Interviewer: The target is an RNA methyltransferase from Bacteroidota, possibly just one domain: MAYDHLLASRIGNLLTLKNVDFTEKDMMGGRIFQVDGKMLCGIHLDKRYGDHLLMARVGEVAYPQALAMDVCLPMDFTGRPMKGYVFVTPAGFVDDDSLGYWLDQCLVFNPLAKASKK

The starting nanobody, numbered sequentially like the target, is: EVQLVESGGGLVQAGGSLRLSCVASGIDFDNYILAWYRQPPGNERDWVATILNGEPYYADSVKGRFTVSRDNAKNTLYLQMNSLEPEDTATYYCWDMVDNIWGQGTLVTVSS

Computed backbone of the complex, before any changes:
């Protein structure tokens, strides 16, 4: 399955405007954005939901508040909710301000995330 | 610490089959989103297959020939590769999306 390339461009453009160095990787019928070698966020075309979801790594501190928002779903790729990760529905990233909000949440957590050694 | 170990690679004739395994060790497997990548000789690593909450996803080049599965009880991701072609020759890697951890890789060589 192919991800929405226009959405990926929106994310890339916003990260560029925020002066963030990032890389991208195709995966899971979607696109993963990485900062400092760690997952920041991504795009997933979800068969159950029937549309694109933003994968947002917000961390365990921000997770309860993010999950309580109407535009968020638990990220459950392993079969159970993954603490620190939410899906954001299209209503939650409809414009660049709302998408930028989620990018900022992910960017706040990213330096605290542990990456694999080497 | 999380480690990913691939196995099951080898030399196989075109049309043959192999089953790869990626065993994750360390902490809670529930927080690892695992995928298969492959790196053909002299090329970049390309995504091959992922399984998310029971739903498999494949690169177009392997659809219908490869089957990905996940056994949470065994902390293992599998890749069943059927109808292998010489173009499938590559080092196959298991990758953890969340923490950006790669395994050591397992070599698959498909001879004509």
């Amino acid at each position: 399955m192919a991800y929405d390339h226009l959405l990926a461009s929106r994310i890339g453009n916003l990260l560029t405007l925020k002066n963030v160095d990032f890389t991208e990787k195709d995966m899971m019928g979607g696109r993963i954005f990485q900062v400092d070698g760690k997952m920041l966020c991504g795009i997933h075309l979800d068969k159950r939901y029937g549309d694109h979801l933003l994968m947002a790594r917000v961390g365990e501190v921000a997770y309860p508040q993010a999950l309580a928002m109407d535009v968020c779903l638990p990220m459950d790729f392993t079969g159970r909710p993954m603490k620190g990760y939410v899906f954001v529905t299209p209503a939650g990233f409809v414009d660049d301000d709302s998408l930028g909000y989620w990018l900022d949440q992910c960017l706040v957590f990213n330096p605290l995330a542990k990456a694999s050694k080497k | 610490e999380v480690q990913l170990v691939e196995s099951g690679g080898g030399l196989v004739q075109a049309g043959g089959s192999l089953r790869l395994s990626c065993v994750a060790s360390g902490i809670d497997f529930d927080n690892y989103i695992l995928a298969w990548y492959r790196q053909p000789p002299g090329n970049e690593r390309d995504w091959v297959a992922t399984i998310l909450n029971g739903e498999p996803y494949y690169a177009d080049s392997v659809k219908g020939r490869f089957t990905v599965s996940r056994d949470n009880a065994k902390n293992t991701l599998y890749l069943q590769m059927n109808s292998l072609e010489p173009e499938d020759t590559a080092t196959y890697y298991c990758w953890d999306m969340v923490d950006n951890i790669w395994g050591q890789g397992t070599l698959v060589t498909v001879s004509s």

Designer: All structures and binding effects here come from computation rather than measurement.

Interviewer: Does L52Y+Y58H leave predicted binding unchanged?

Designer: No, it goes down. In the binder's CDR2, L52 rests against target M28 and F77, while Y58 makes no lasting contact. The mutant has no reliable modelled placement, so I can't blame either substitution specifically.

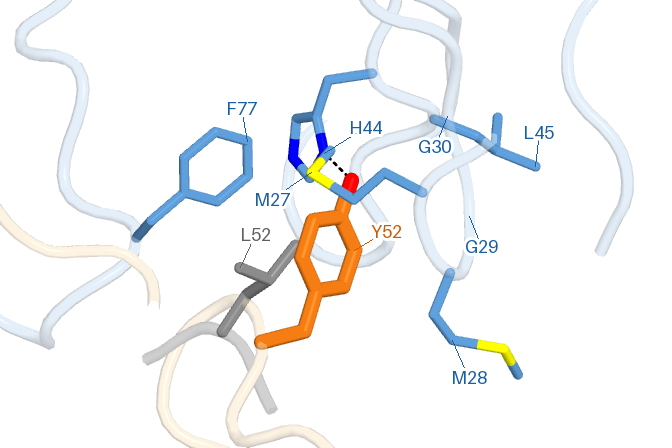
L52Y near target M28, H44 and F77, with the old side chain gray, the new one orange and target residues blue. Throughout, dashed lines are the polar contacts of just the one model drawn; the description keeps to bonds found in a majority of the models.

Interviewer: What's the predicted effect of N53D+N100D?

Designer: Negative. N53 in CDR2 hydrogen-bonds to target D76 and F77, and N100 in CDR3 to target Q34 and G37. Aspartate's side chain cannot donate hydrogen bonds as asparagine's does, which may matter, but this complex is also too uncertain to interpret.

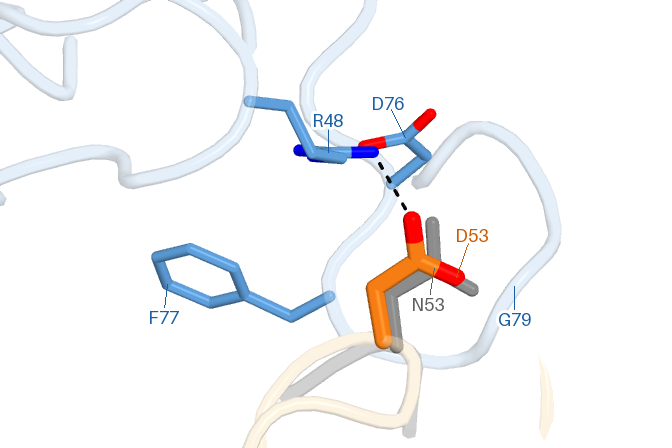
N53D near target R48, D76, F77 and G79.

Interviewer: What's the verdict on I33V?

Designer: Favorable: stronger predicted binding. Both side chains at this CDR1 position touch target F77 and M82, and binder L52 loses contact with target M28, so the contacts don't explain the gain. Perhaps the smaller valine fits more easily. This becomes the best design so far.

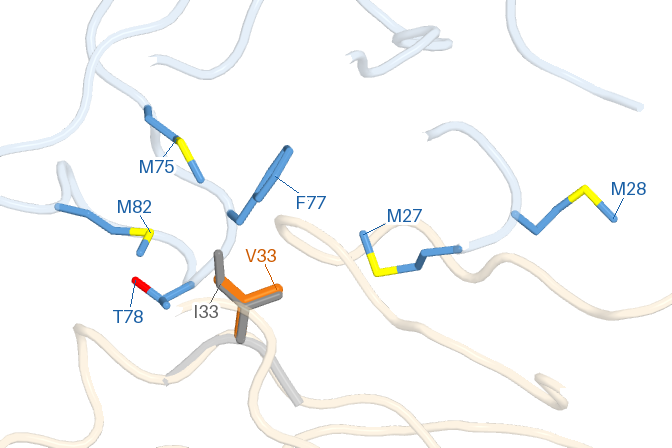
I33V near target F77 and M82.

Interviewer: What affinity change is expected for N53D alone?

Designer: A decrease. Aspartate keeps the backbone hydrogen bond to target F77 and gains a salt bridge with R48, but replaces the hydrogen bond to D76 with two neighbouring negative charges. That repulsion probably outweighs the bridge. Binder R70 and N72 also lose hold of target T78.

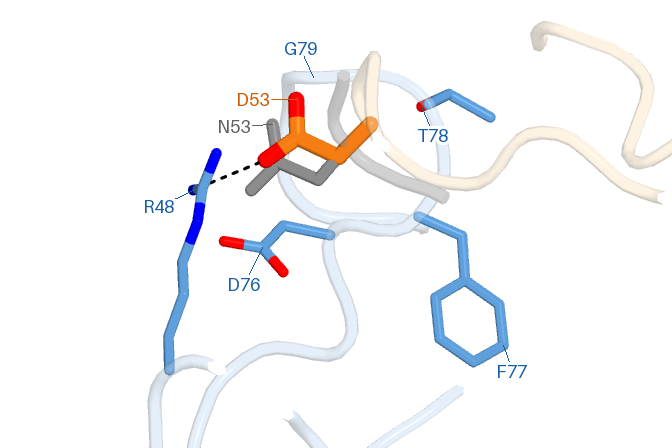
N53D near target R48, D76 and F77.

Interviewer: Would N31D+V98D likely compromise the binder's hold?

Designer: Unlikely; the predicted hold stays about the same. In CDR1, D31 and D28 gain salt bridges to target R80 while D30 loses its own. In CDR3, D98 gives up valine's contact with target Y85 and its backbone hydrogen bond to R57. Gains and losses may cancel, and neither substitution is kept.

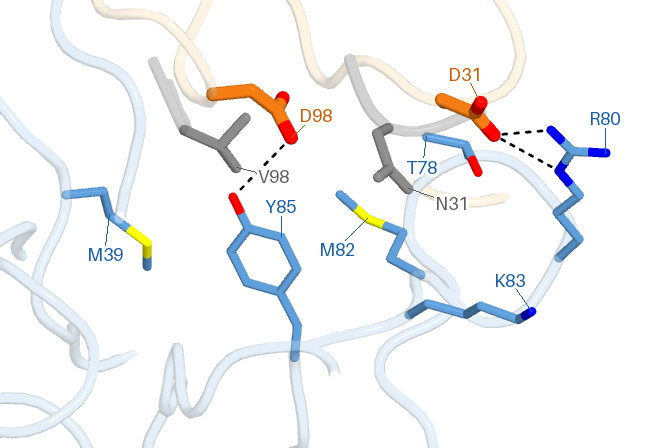
N31D and V98D near target R80, M82 and Y85.

Interviewer: Does D30Y+D99A reduce the modelled hold?

Designer: No, it becomes firmer. In CDR1, tyrosine keeps the backbone hydrogen bond to target T78 and lies against T78 and R80, while binder D28 takes over the R80 salt bridge. In CDR3, D99 only grazes the target, whereas A99 hydrogen-bonds through its backbone to target S116. Both carry forward, though this pair cannot apportion credit.

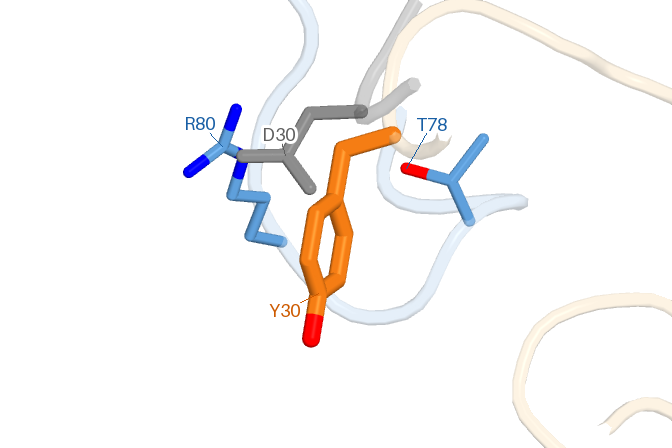
D30Y near target T78 and R80.

Interviewer: Does E55Y+I101L leave computed binding unchanged?

Designer: No, it goes up. In CDR2, E55 here only brushes target K47 and R48, while tyrosine settles against both. An aromatic ring can suit such long, positively charged side chains. In CDR3, residue 101 goes from grazing target S116 to no stable contact. Tyrosine is the plausible contributor, but isn't tested alone. Both are kept.

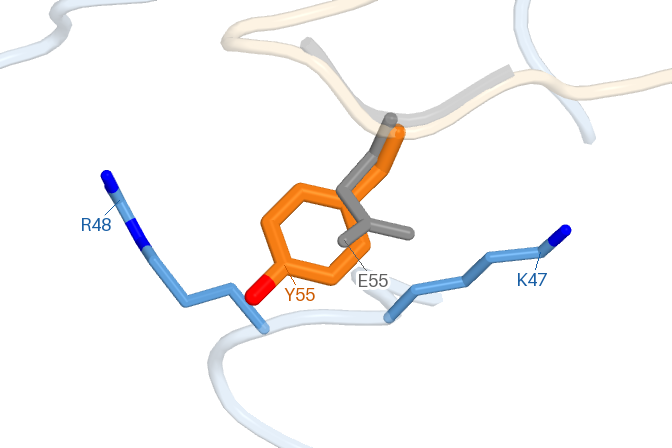
E55Y near target K47 and R48.

Interviewer: How does N31V+V98E affect predicted binding?

Designer: Negatively. V31 adds only a faint touch on target M82. E98 retains contact with target Y85 and forms a salt bridge with R57, but binder Y30 loses target G79, and binder M97 loses target M28. The new bridge apparently doesn't compensate.

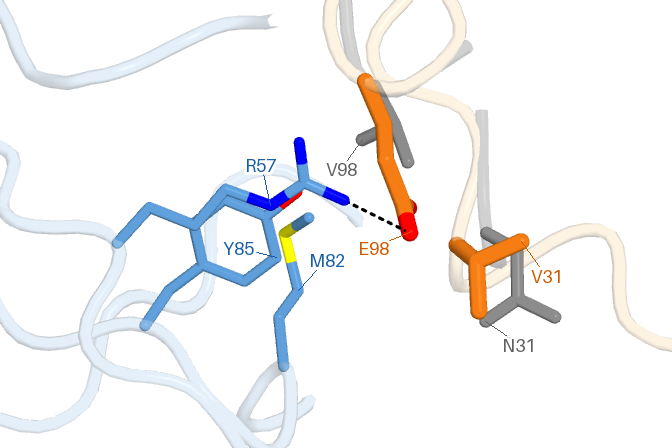
N31V and V98E near target R57, M82 and Y85.

Interviewer: What's the binding verdict on L52F+N100T?

Designer: Unfavorable: weaker in the prediction. Phenylalanine adds target H44 to leucine's M28 and F77 contacts, but binder N53 stops nestling against F77, possibly through crowding. T100 trades the hydrogen bonds to target Q34 and G37 for one to S116. Either could be responsible.

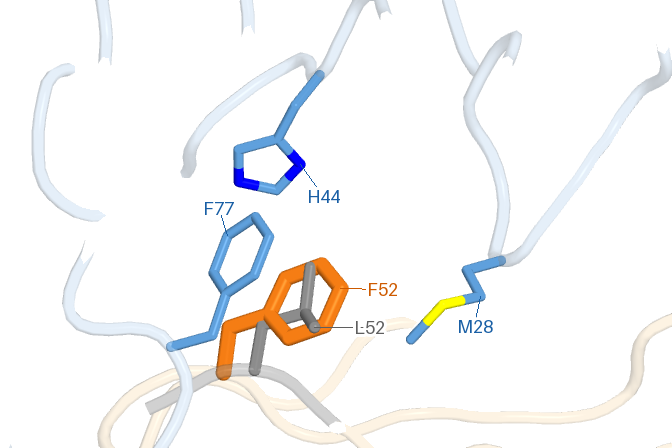
L52F near target M28, H44 and F77.

Interviewer: What is the expected affinity change for Y30D+A99D?

Designer: A decrease. D30 makes a salt bridge with target R80 but gives up tyrosine's broad contact across T78, G79 and R80. Residue 99 only skims the target either way. Reverting these together supports keeping the earlier pair.

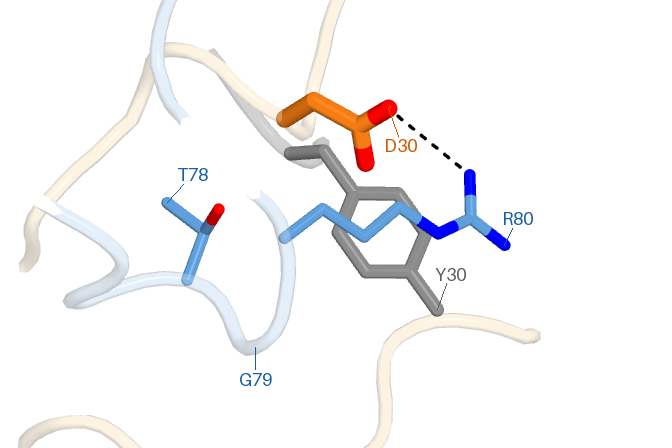
Y30D near target T78, G79 and R80.

Interviewer: Would L52F+A99D likely compromise the hold?

Designer: Yes, the predicted loss is large. F52 reaches target M27 and H44 as well as M28 and F77, yet binder N53 again loses its snug contact with F77. D99 gains a backbone hydrogen bond to target S116. These added contacts don't account for such a drop.

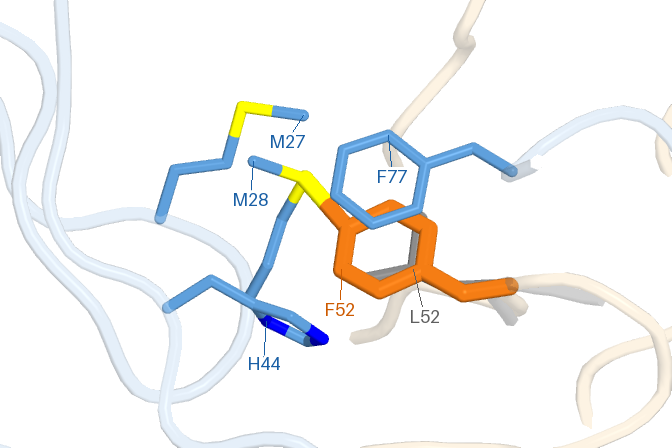
L52F near target M27, M28, H44 and F77.

Interviewer: Does A99D by itself reduce the predicted hold?

Designer: Yes, it does. Alanine only grazes target A115 and S116, while aspartate forms a salt bridge with R57. However, binder Y30 loses target G79, and framework Y37 loses target K25. The charge may shift the fit or be costly to strip of water. With this substitution isolated, alanine is favored.

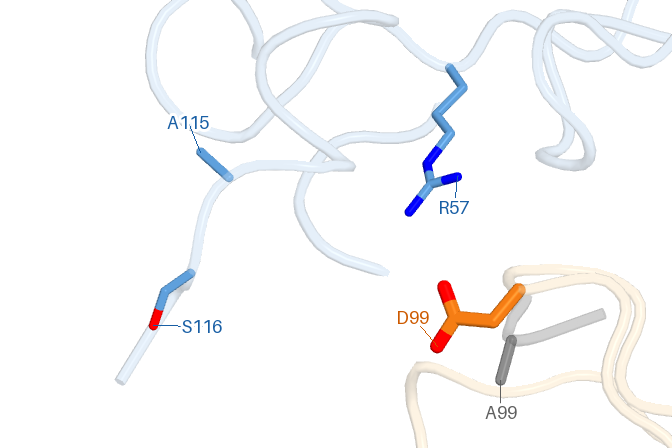
A99D near target R57, A115 and S116.

Interviewer: Does V33I+N100T leave modelled binding unchanged?

Designer: No, it goes down. Isoleucine touches target F77 and M82 just as valine does. T100 keeps the hydrogen bond to target G37 and leans on Q34 and K38, but no longer hydrogen-bonds to Q34. Both mutants carrying threonine lack that bond, although neither isolates its cost.

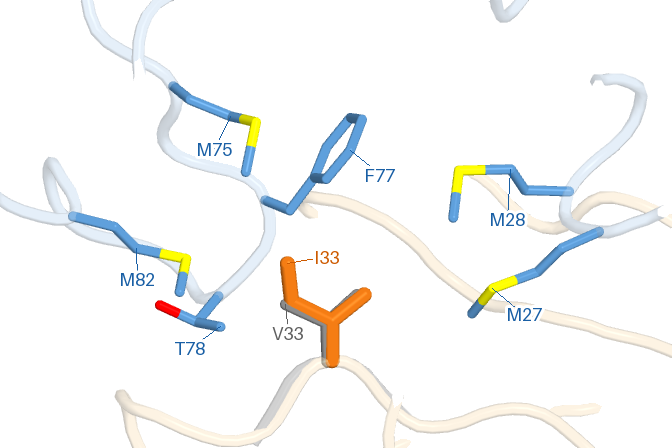
V33I near target F77 and M82.

Interviewer: What's the predicted effect of Y30D+V33I?

Designer: Strongly negative. D30 retains only the backbone hydrogen bond to target T78, losing the ring's contacts without an R80 salt bridge in return. Binder R70 also loses T78, while I33 keeps valine's partners. Both substitutions face the same target loop, so their costs may compound.

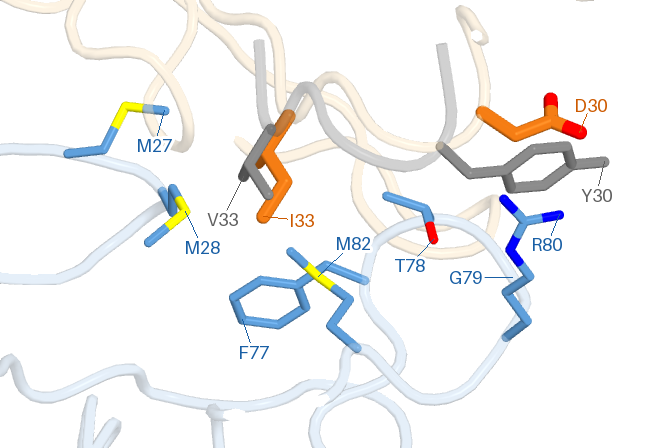
Y30D and V33I near target F77, T78, R80 and M82.

Interviewer: What's the verdict on A35V+W95Y?

Designer: Favorable: stronger computed binding. In CDR1, alanine touches target M27, whereas valine meets M28. In CDR3, tyrosine preserves tryptophan's contacts with target K25 and M27 and adds a hydrogen bond to Q34. Its ring and hydroxyl seem suited to this partly greasy, partly polar patch. The pair joins the best design so far.

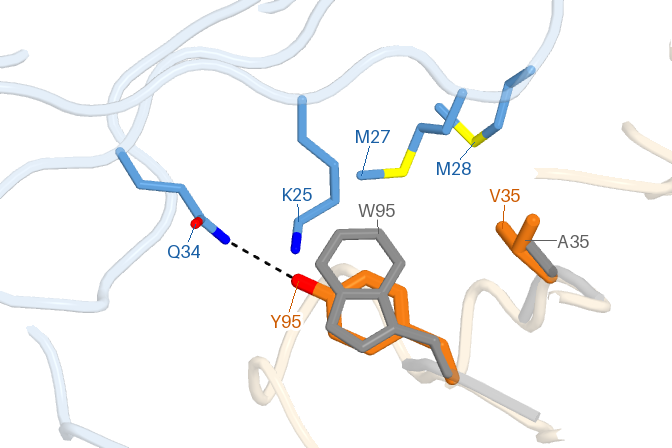
A35V and W95Y near target K25, M27, M28 and Q34.

Interviewer: What affinity change is expected for Y55T+Y57P?

Designer: A large decrease. Binder Y55 lies along target K47 and R48, while Y57 contacts and hydrogen-bonds to H44 and K47. Both rings disappear, and a proline following binder P56 could distort CDR2. That is only inference, because the mutant has no dependable modelled pose.

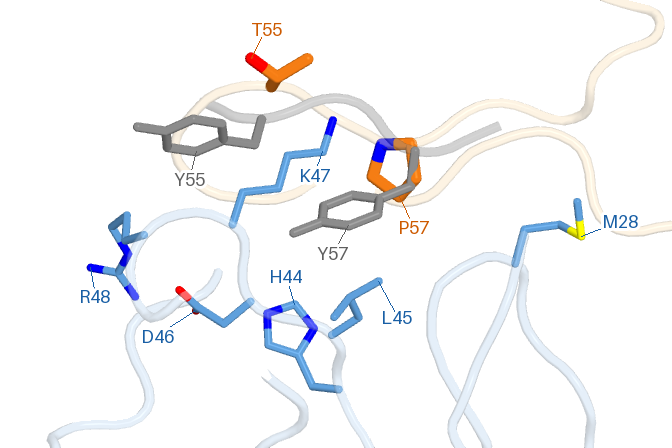
Y55T and Y57P near target H44, K47 and R48.

Interviewer: Would V33I+Y95W likely compromise the hold?

Designer: Yes, the prediction is weaker. I33 again keeps target F77 and M82. W95 retains target K25 and M27 and adds I32, but loses the Q34 hydrogen bond. That fits a preference for tyrosine, although isoleucine, already disfavored alone, could explain the decline.

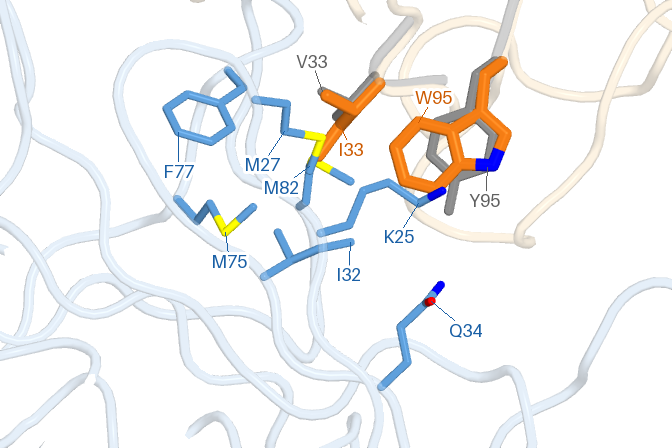
V33I and Y95W near target M27, I32, Q34, F77 and M82.

Interviewer: Which design is best overall?

Designer: The one carrying D30Y+I33V+A35V+E55Y+W95Y+D99A+I101L. Its modelled interface is confident, and it is predicted to bind far better than the start.

Its sequence is: EVQLVESGGGLVQAGGSLRLSCVASGIDFYNYVLVWYRQPPGNERDWVATILNGYPYYADSVKGRFTVSRDNAKNTLYLQMNSLEPEDTATYYCYDMVANLWGQGTLVTVSS

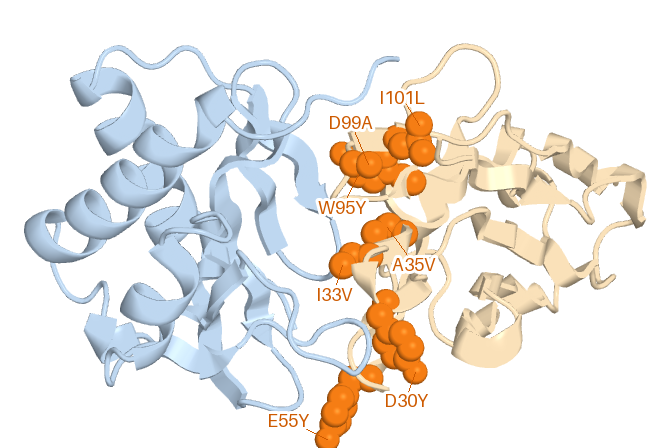
The final complex, with the target pale blue, the binder pale orange and side chains that differ from the start as orange spheres.

Interviewer: What does this target want from a binder?

Designer: The predictions favor hydrophobic cover for target M27, M28, F77 and M82, supplied by binder V33, V35, W47, L52 and M97. Valine beats isoleucine at 33, and every mutant with a ring at 52 fares worse, though always with a second substitution.

Around that core, the favored designs put tyrosines beside the target's positively charged residues: binder Y30 at R80, Y55 and Y57 at K47, and Y95 at K25. Neutral hydrogen-bonding groups complete the fit, with binder N53 at target D76, and binder Y95 and N100 at target Q34.

The predictions argue against aspartate at binder 53 or 99, and against replacing Y55 and Y57 together with threonine and proline. Above all, they warn against adding acids simply to reach a target arginine, since the isolated substitutions that gain a salt bridge still weaken predicted binding.